Scientist: How does an antibody grip a patch that mixes arginines, aspartates, exposed backbone and an aromatic ring? That is the problem at this site on a bacterial glyoxalase/bleomycin resistance protein/dioxygenase.

The target is: MKISAVTIVTKRMVTAVRFYQQVGFELHRGGENARFSTFRVGDHHLNLRLADADEPAASSTLIIFAVDDVDETYRLLVERGLQPEFAPRDAVWGERYFHIRDPDGHPISFAEPLQ

The starting Fv is: VH: EVQLVESGGGLVQPGGSLRLSCAASGFTIKKYAMNWVRQAPGKGLEWVGEILAEVNDDTTHYAESVKGRFTISRDDSKNSLYLQMNSLKTEDTAVYYCARTPNPFYKSNDPDVYKAPWGQGTTVTVSS VL: DIVMTQTPLSLSVTPGQPASISCKSSQSFLSPEILKFINWVLQKPGQSPQRLIYEVSKRDSGVPDRFSGSGSGTDFTLKISRVEAEDVGVYYCMQTISGTTFGQGTKLEIK

A model of the two together, with the target as the first chain:
């Protein structure tokens, strides 16, 4: 059993697609004018779908993306105009990480093992 | 009962303007994506454009053939959808339908949210 | 823009015989979530269009079980196992994932 995909709900497909492209994910299907979009992230997918009127705005669920170099990832995202919540820091559980919020307020983490 | 009723069609000269209305009953129009679709005489269905739900900031999209000339809007207080048509051309002659696009991921106990009603259509004739 | 291409554009069928209508999309629909946006619409003579099939294969309320839909990727099919006189009209495939686009329509006639 593996996690195959995660689907994130967005109010605005245009801003969500642009954000995940700026993060560096490859758009596989859909796009800014679609009701459903798919990004390839390694062997898995990150999906976006439009929110319904009755859906909550943002989730408290944290999605963690493993990266090869978290400090370089941070520097690139800041250079591209994104606003991480804090600079990379070491965690007691053995990772170096930082967080960012997507345009709908979903929390996202980028992490690298301290080894 | 979920229903859509179009009105405002008629005869108009090339270059003229016309506003179509679509009255919704049995559901709250701002909660759904709404479309205009047209059918020229003897031809197939052609999408004109859409307005997304309020939660999606009323985002609109248009077919290339009408972009810049047509504007879709919604009046939530009247539970109505509108199509403002400007700079009309003879090729805009058609029956115009409004239709609701259900969200296939919608989770509700109300089966009416899964319906995709079409109106009866209103005829626009653009002729000299 | 997603283009939907139907074949045939016209179909004449003896009552009681099967019919099959093909729809090919310009983009691939491989996942269960994306397939939810593929529909079929029927417009009977003198009537407004009405949804017939949604999510590729689900029949709308009141649609007889002689209608079936299938497909994935770029290829979608509507089948009528035994055509009846009331089935006459124009059948459109459609996608709603990005705007709404229709196939050209397939006119079904008896004999």
């Amino acid at each position: 059993m593996k996690i195959s995909a995660v689907t994130i709900v967005t109010k605005r497909m245009v801003t969500a697609v642009r954000f995940y492209q700026q993060v560096g994910f490859e758009l596989h299907r859909g796009g800014e004018n679609a009701r459903f979009s798919t990004f390839r992230v390694g062997d898995h997918h990150l999906n976006l779908r439009l929110a319904d009127a009755d859906e909550p705005a943002a989730s408290s669920t944290l999605i963690i993306f493993a990266v090869d170099d978290v400090d370089e990832t941070y520097r690139l995202l800041v250079e591209r105009g994104l606003q991480p919540e804090f600079a990379p820091r070491d965690a007691v559980w053995g990772e170096r990480y930082f967080h960012i919020r997507d345009p709908d307020g979903h929390p996202i983490s980028f992490a690298e093992p301290l080894q | 009962e979920v229903q859509l009723v179009e009105s405002g069609g008629g005869l108009v000269q090339p270059g003229g303007s016309l506003r179509l209305s679509c009255a919704a009953s049995g559901f709250t129009i701002k909660k759904y994506a709404m479309n205009w679709v047209r059918q020229a005489p003897g031809k197939g269905l052609e999408w004109v454009g859409e307005i997304l739900a309020e939660v999606n900031d009323d985002t609109t999209h248009y077919a290339e053939s009408v972009k810049g000339r047509f504007t879709i809007s919604r009046d939530d207080s009247k539970n109505s959808l509108y199509l403002q048509m400007n700079s009309l051309k003879t090729e805009d002659t058609a029956v115009y339908y409004c239709a609701r696009t259900p969200n296939p991921f919608y989770k509700s106990n109300d089966p009416d949210v899964y319906k995709a009603p079409w109106g009866q259509g209103t005829t626009v004739t653009v002729s000299s | 823009d997603i283009v939907m291409t139907q074949t045939p554009l016209s179909l004449s069928v003896t009552p009681g015989q099967p019919a099959s209508i093909s729809c090919k999309s310009s983009q691939s629909f491989l996942s269960p979530e994306i397939l939810k946006f593929i529909n079929w619409v029927l417009q009977k003579p003198g009537q407004s269009p009405q949804r017939l099939i949604y999510e590729v294969s689900k029949r709308d309320s009141g649609v007889p079980d002689r209608f079936s839909g299938s497909g994935s990727g770029t290829d979608f099919t509507l089948k009528i196992s035994r055509v009846e006189a009331e089935d006459v009209g124009v059948y459109y495939c459609m996608q709603t994932i990005s705007g709404t686009t229709f196939g050209q329509g397939t006119k079904l006639e008896i004999k």

Colleague: Every structure and every shift in binding here is a computed prediction, unconfirmed by measurement. Numbering runs sequentially along each chain. HC and LC mark the antibody's heavy and light chains, and unprefixed residues are the target's.

Scientist: In CDR-L3, LC I97 rests against F36 and hydrogen-bonds to R35, backbone to backbone. Does LC I97F outperform the start?

Colleague: No, they are predicted to perform alike, so the start remains the incumbent. The ring keeps those contacts and reaches G30 and A34, apparently to little effect.

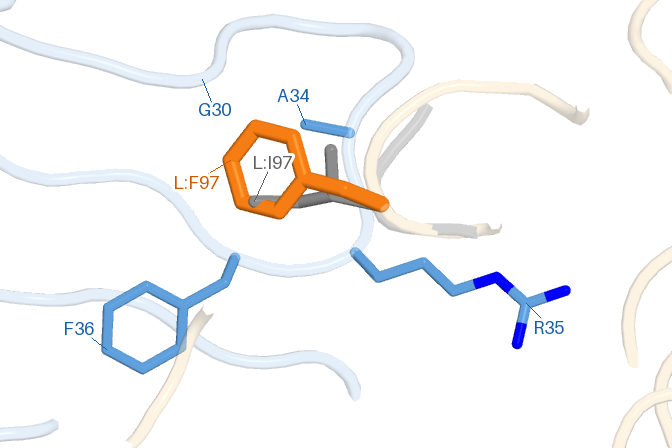
LC I97F beside G30, A34, R35 and F36, with the old side chain gray, the new one orange and target residues blue. The close-ups each come from a single predicted structure, whose polar contacts are dashed; the text counts only contacts that most of the models share.

Scientist: LC L30, in CDR-L1, has no lasting contact with the target. If I introduce LC L30D, does binding go down?

Colleague: No, predicted binding goes up, making this the incumbent. The aspartate forms a salt bridge with R29 and a hydrogen bond with H28, probably supplying a polar partner that leucine cannot.

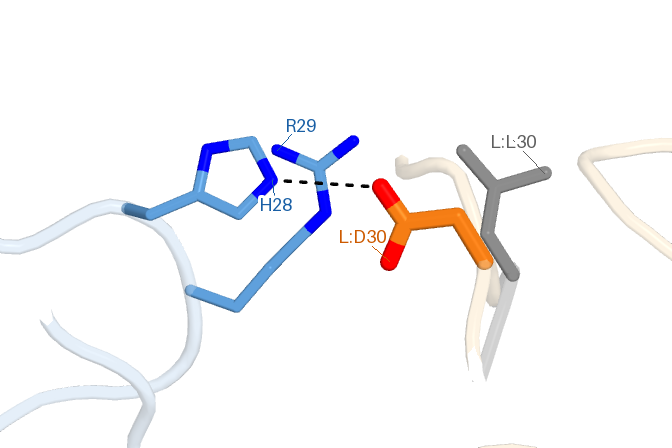
LC L30D with H28 and R29.

Scientist: HC N56, in CDR-H2, hydrogen-bonds to the backbone of K11 and A51. Would you expect HC N56K to destabilise the complex?

Colleague: Yes, likely severely, so the asparagine stays. The design has no reliable pose from which to read contacts. I infer that a long, charged lysine cannot replace a compact amide bridging two stretches of backbone.

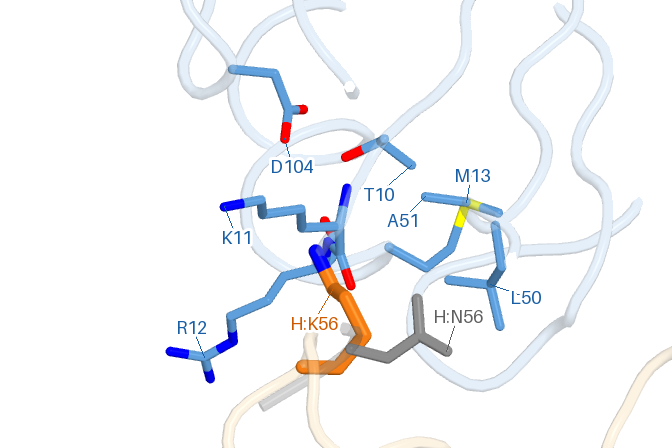
HC N56K laid onto the earlier design's pose, near K11, R12, L50 and A51.

Scientist: LC S98, in CDR-L3, touches A34. Is LC S98D harmful or helpful?

Colleague: Neither; the prediction is roughly neutral, and the incumbent stands. The aspartate touches N33 as well as A34, while LC D30 loses its bond to H28. Those changes may cancel.

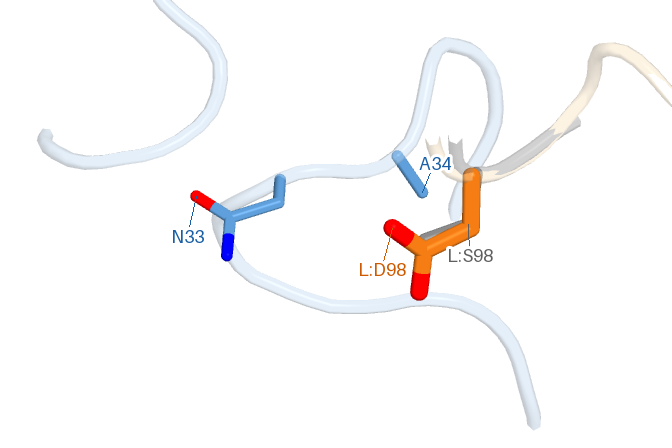
LC S98D with N33 and A34.

Scientist: HC F105, in CDR-H3, lies against F36 and R49. Is HC F105N an improvement?

Colleague: No, modelled binding is neither better nor worse, so the phenylalanine stays. Asparagine retains only R49, suggesting that this position's contact with F36 is dispensable.

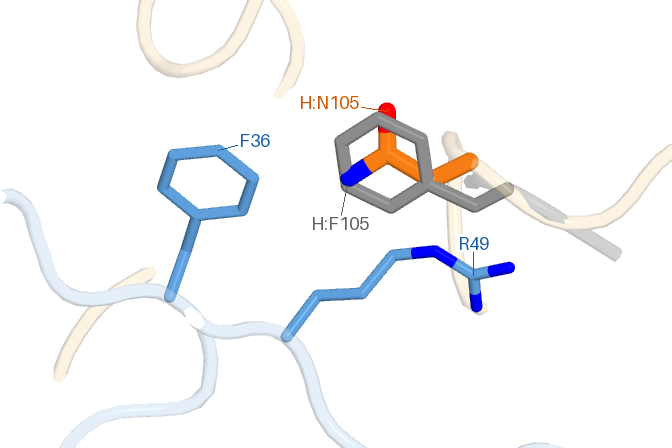
HC F105N with F36 and R49.

Scientist: HC T101, also in CDR-H3, touches R35, and LC I97 still meets R35 and F36. Does HC T101E with LC I97F outperform the incumbent?

Colleague: Yes, it is predicted to, and both replacements carry forward. The glutamate touches R35, the ring again adds G30 and A34, and LC D30 gains packing against R29. LC I97F alone is neutral in the starting background, which hints at the glutamate or the combination, but HC E101 shows no salt bridge to explain it.

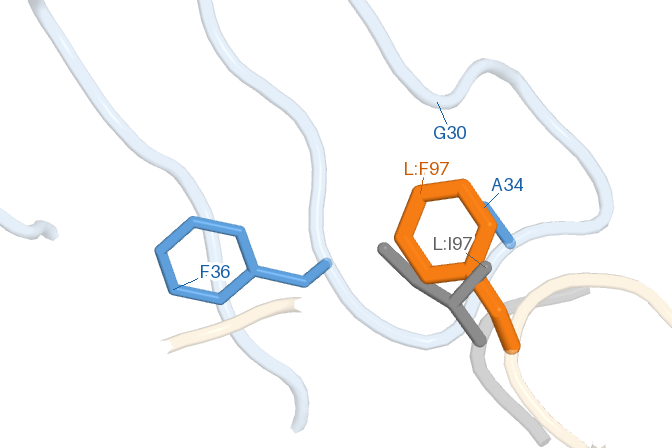
LC I97F, one of the paired replacements, with G30, A34 and F36.

Scientist: HC Y106, in CDR-H3, leans on D52. If I introduce HC Y106S, does binding go down?

Colleague: No, computed binding rises, and this becomes the incumbent. Serine hydrogen-bonds to D52, and HC N103 gains packing there too. A small hydroxyl side chain may suit this acidic loop better than a bulky ring.

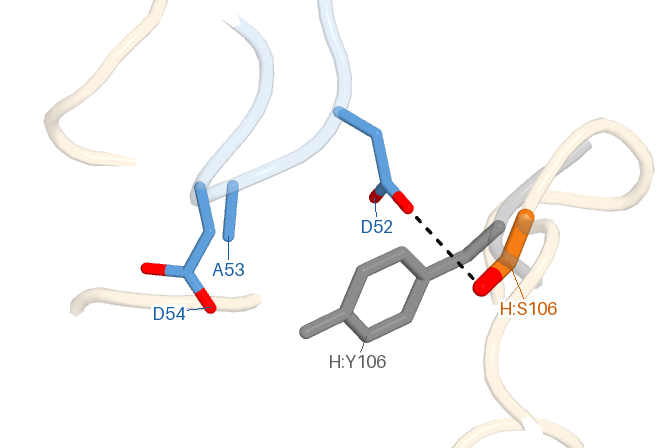
HC Y106S with D52, A53 and D54.

Scientist: HC E101 touches R35. LC F97 bonds to that residue's backbone and contacts R29, G30, A34 and F36. Would HC E101Q with LC F97T destabilise the complex?

Colleague: No, stability likely stays the same, and the incumbent is retained. Glutamine still touches R35, while threonine keeps just the backbone bond. HC V55 gains contact with K11 and LC E33 bonds to T7, but LC D30 loses its H28 bond. Neither the charge nor the ring seems essential, though compensation is possible.

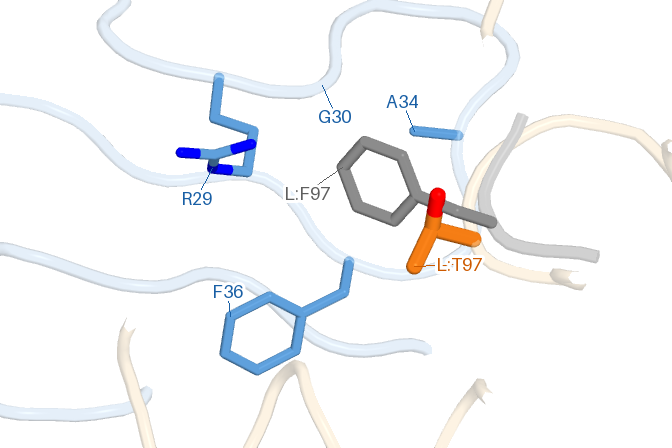
LC F97T with R29, G30, A34 and F36.

Scientist: LC D30 bonds to H28 and pairs with R29. Is returning to leucine, LC D30L, harmful or helpful?

Colleague: Harmful, by prediction, so aspartate stays. Leucine holds neither partner, supporting the idea that those polar contacts matter.

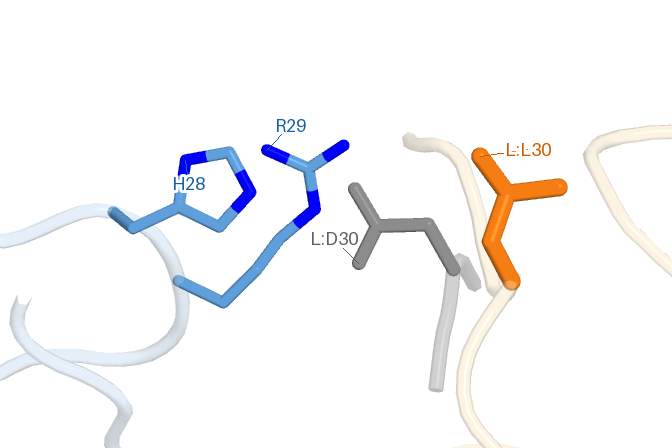
LC D30L with H28 and R29.

Scientist: HC V55, in CDR-H2, sits against A51 and A53. Does HC V55Q improve binding?

Colleague: No, expected binding is about equal, and valine remains. Glutamine keeps both contacts, adds D52 and bonds to the backbone of E55. The cost of desolvating and ordering it may offset that bond.

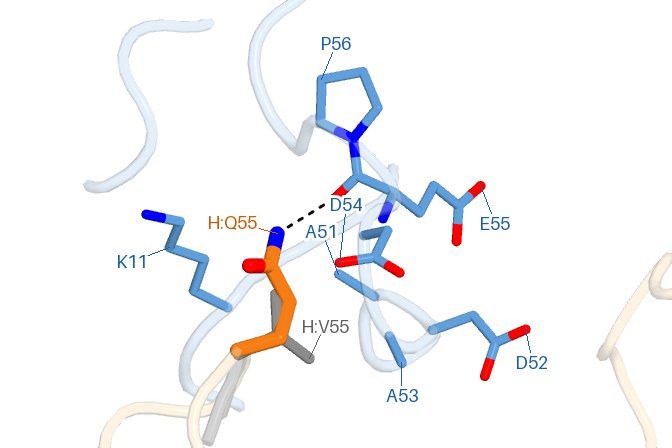
HC V55Q with A51, D52, A53 and E55.

Scientist: HC N56 bridges the K11 and A51 backbones and touches L50, while LC S98 meets A34. Does HC N56M with LC S98F outperform the incumbent?

Colleague: No, it is predicted to underperform by a wide margin, and neither replacement is kept. Their placement is too uncertain to assign contacts. Losing the amide would fit the lysine result, but the added phenylalanine could also contribute.

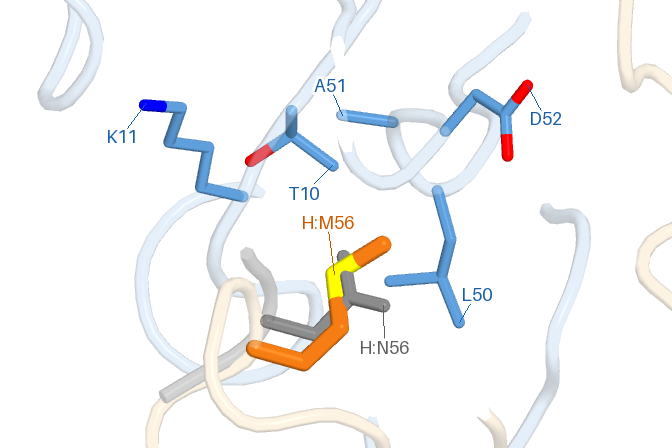
HC N56M with T10, K11, L50, A51 and D52.

Scientist: LC F37 lies against R35 and F36 from CDR-L1. If I introduce LC F37L, does binding go down?

Colleague: Yes, predicted binding drops, so the ring stays. Leucine only grazes those residues, and HC N103 loses its packing on D52. The broad aromatic face probably fills space that leucine leaves empty.

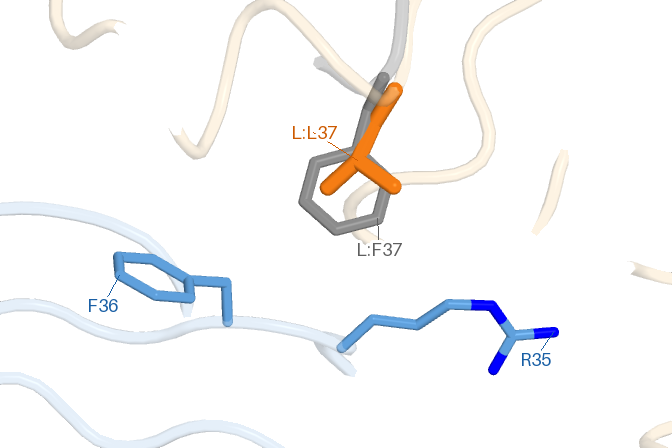
LC F37L with R35 and F36.

Scientist: HC E101 contacts R35, and LC D30 engages H28 and R29. Would you expect HC E101P with LC D30E to destabilise the complex?

Colleague: Yes, it is likely destabilised, and the incumbent stands. Proline scarcely reaches R35, and glutamate only brushes R29. Packing also disappears between HC N56 and L50, and between HC N103 and D52. Proline may distort its loop, or the longer acid may fit poorly; this pair cannot separate the two.

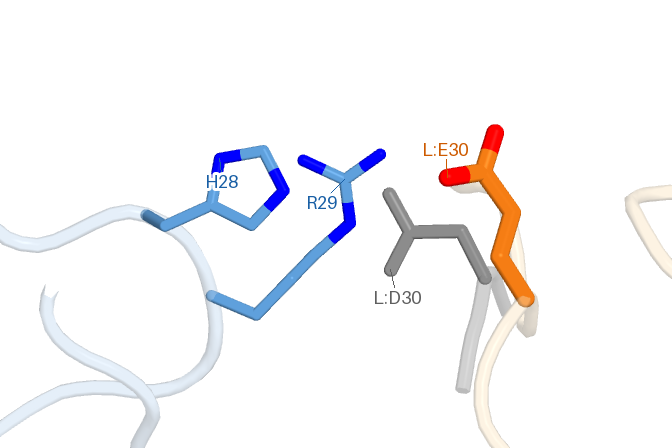
LC D30E with H28 and R29.

Scientist: HC N103, in CDR-H3, touches and hydrogen-bonds to D52, while LC D30 holds H28 and R29. Is HC N103Q with LC D30Y harmful or helpful?

Colleague: It is modelled as harmful, so neither is kept. Glutamine touches D52 without the bond. Tyrosine lies against R29 and bonds to T38, giving up the salt bridge and the H28 bond. Nearby, HC F105 and HC S106 rearrange their bonding to the acidic loop, and some packing on F36 and R29 is lost. The missing charge is a plausible cause, though not isolated here.

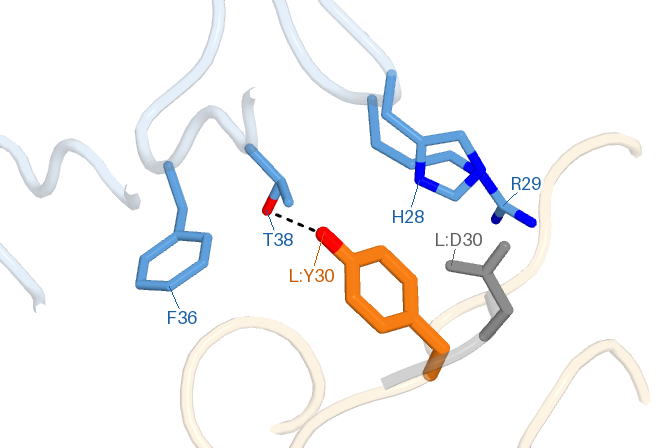
LC D30Y with H28, R29, F36 and T38.

Scientist: In CDR-L3, LC F97 contacts R29, G30, A34 and F36 and bonds to R35, while LC G99 hardly reaches N33. Is LC F97L with LC G99L an improvement?

Colleague: Yes, a predicted improvement, and both carry forward. LC L97 keeps F36 and the backbone bond, and LC L99 settles against N33, although LC I34 loses contact with R29. Since LC position 97 seems tolerant, I suspect the new packing on N33, but neither replacement appears alone.

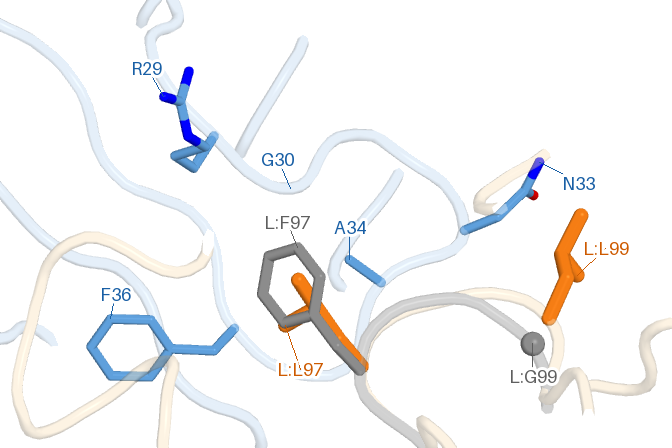
LC F97L and LC G99L with R29, G30, N33, A34 and F36.

Scientist: Which design ranks highest overall?

Colleague: That one, carrying HC T101E, HC Y106S, LC L30D, LC I97L and LC G99L. It is predicted to bind far better than the start, with a confidently modelled interface.

Its sequence is: VH: EVQLVESGGGLVQPGGSLRLSCAASGFTIKKYAMNWVRQAPGKGLEWVGEILAEVNDDTTHYAESVKGRFTISRDDSKNSLYLQMNSLKTEDTAVYYCAREPNPFSKSNDPDVYKAPWGQGTTVTVSS VL: DIVMTQTPLSLSVTPGQPASISCKSSQSFDSPEILKFINWVLQKPGQSPQRLIYEVSKRDSGVPDRFSGSGSGTDFTLKISRVEAEDVGVYYCMQTLSLTTFGQGTKLEIK

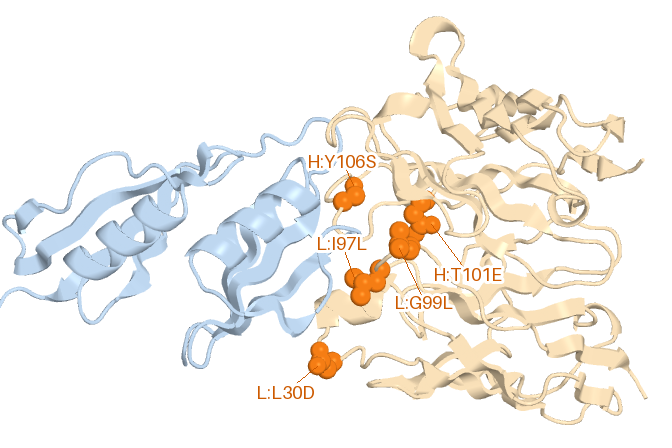
The whole final complex, with the target pale blue, the binder pale orange and side chains that differ from the start as orange spheres.

Scientist: So what does this target want from a binder?

Colleague: The predictions favor compact polar side chains at three places: aspartate at LC 30 for H28 and R29, asparagine at HC 56 for the K11 and A51 backbones, and serine at HC 106 for D52, alongside HC N103. They also favor an aromatic ring at LC 37 against R35 and F36, and leucines together at LC 97 and 99. Salt bridges from HC E50 to R35 and HC D57 to R12 appear in both the starting and final designs, though no replacement tests them.

LC 97, HC 55 and HC 105 tolerate the alternatives tried, and HC 101 appears to accept glutamate or glutamine. The predictions argue most strongly against replacing HC N56, and also against shrinking LC F37 or giving up LC D30. Proline at HC 101 is suspect, with evidence only from a paired design.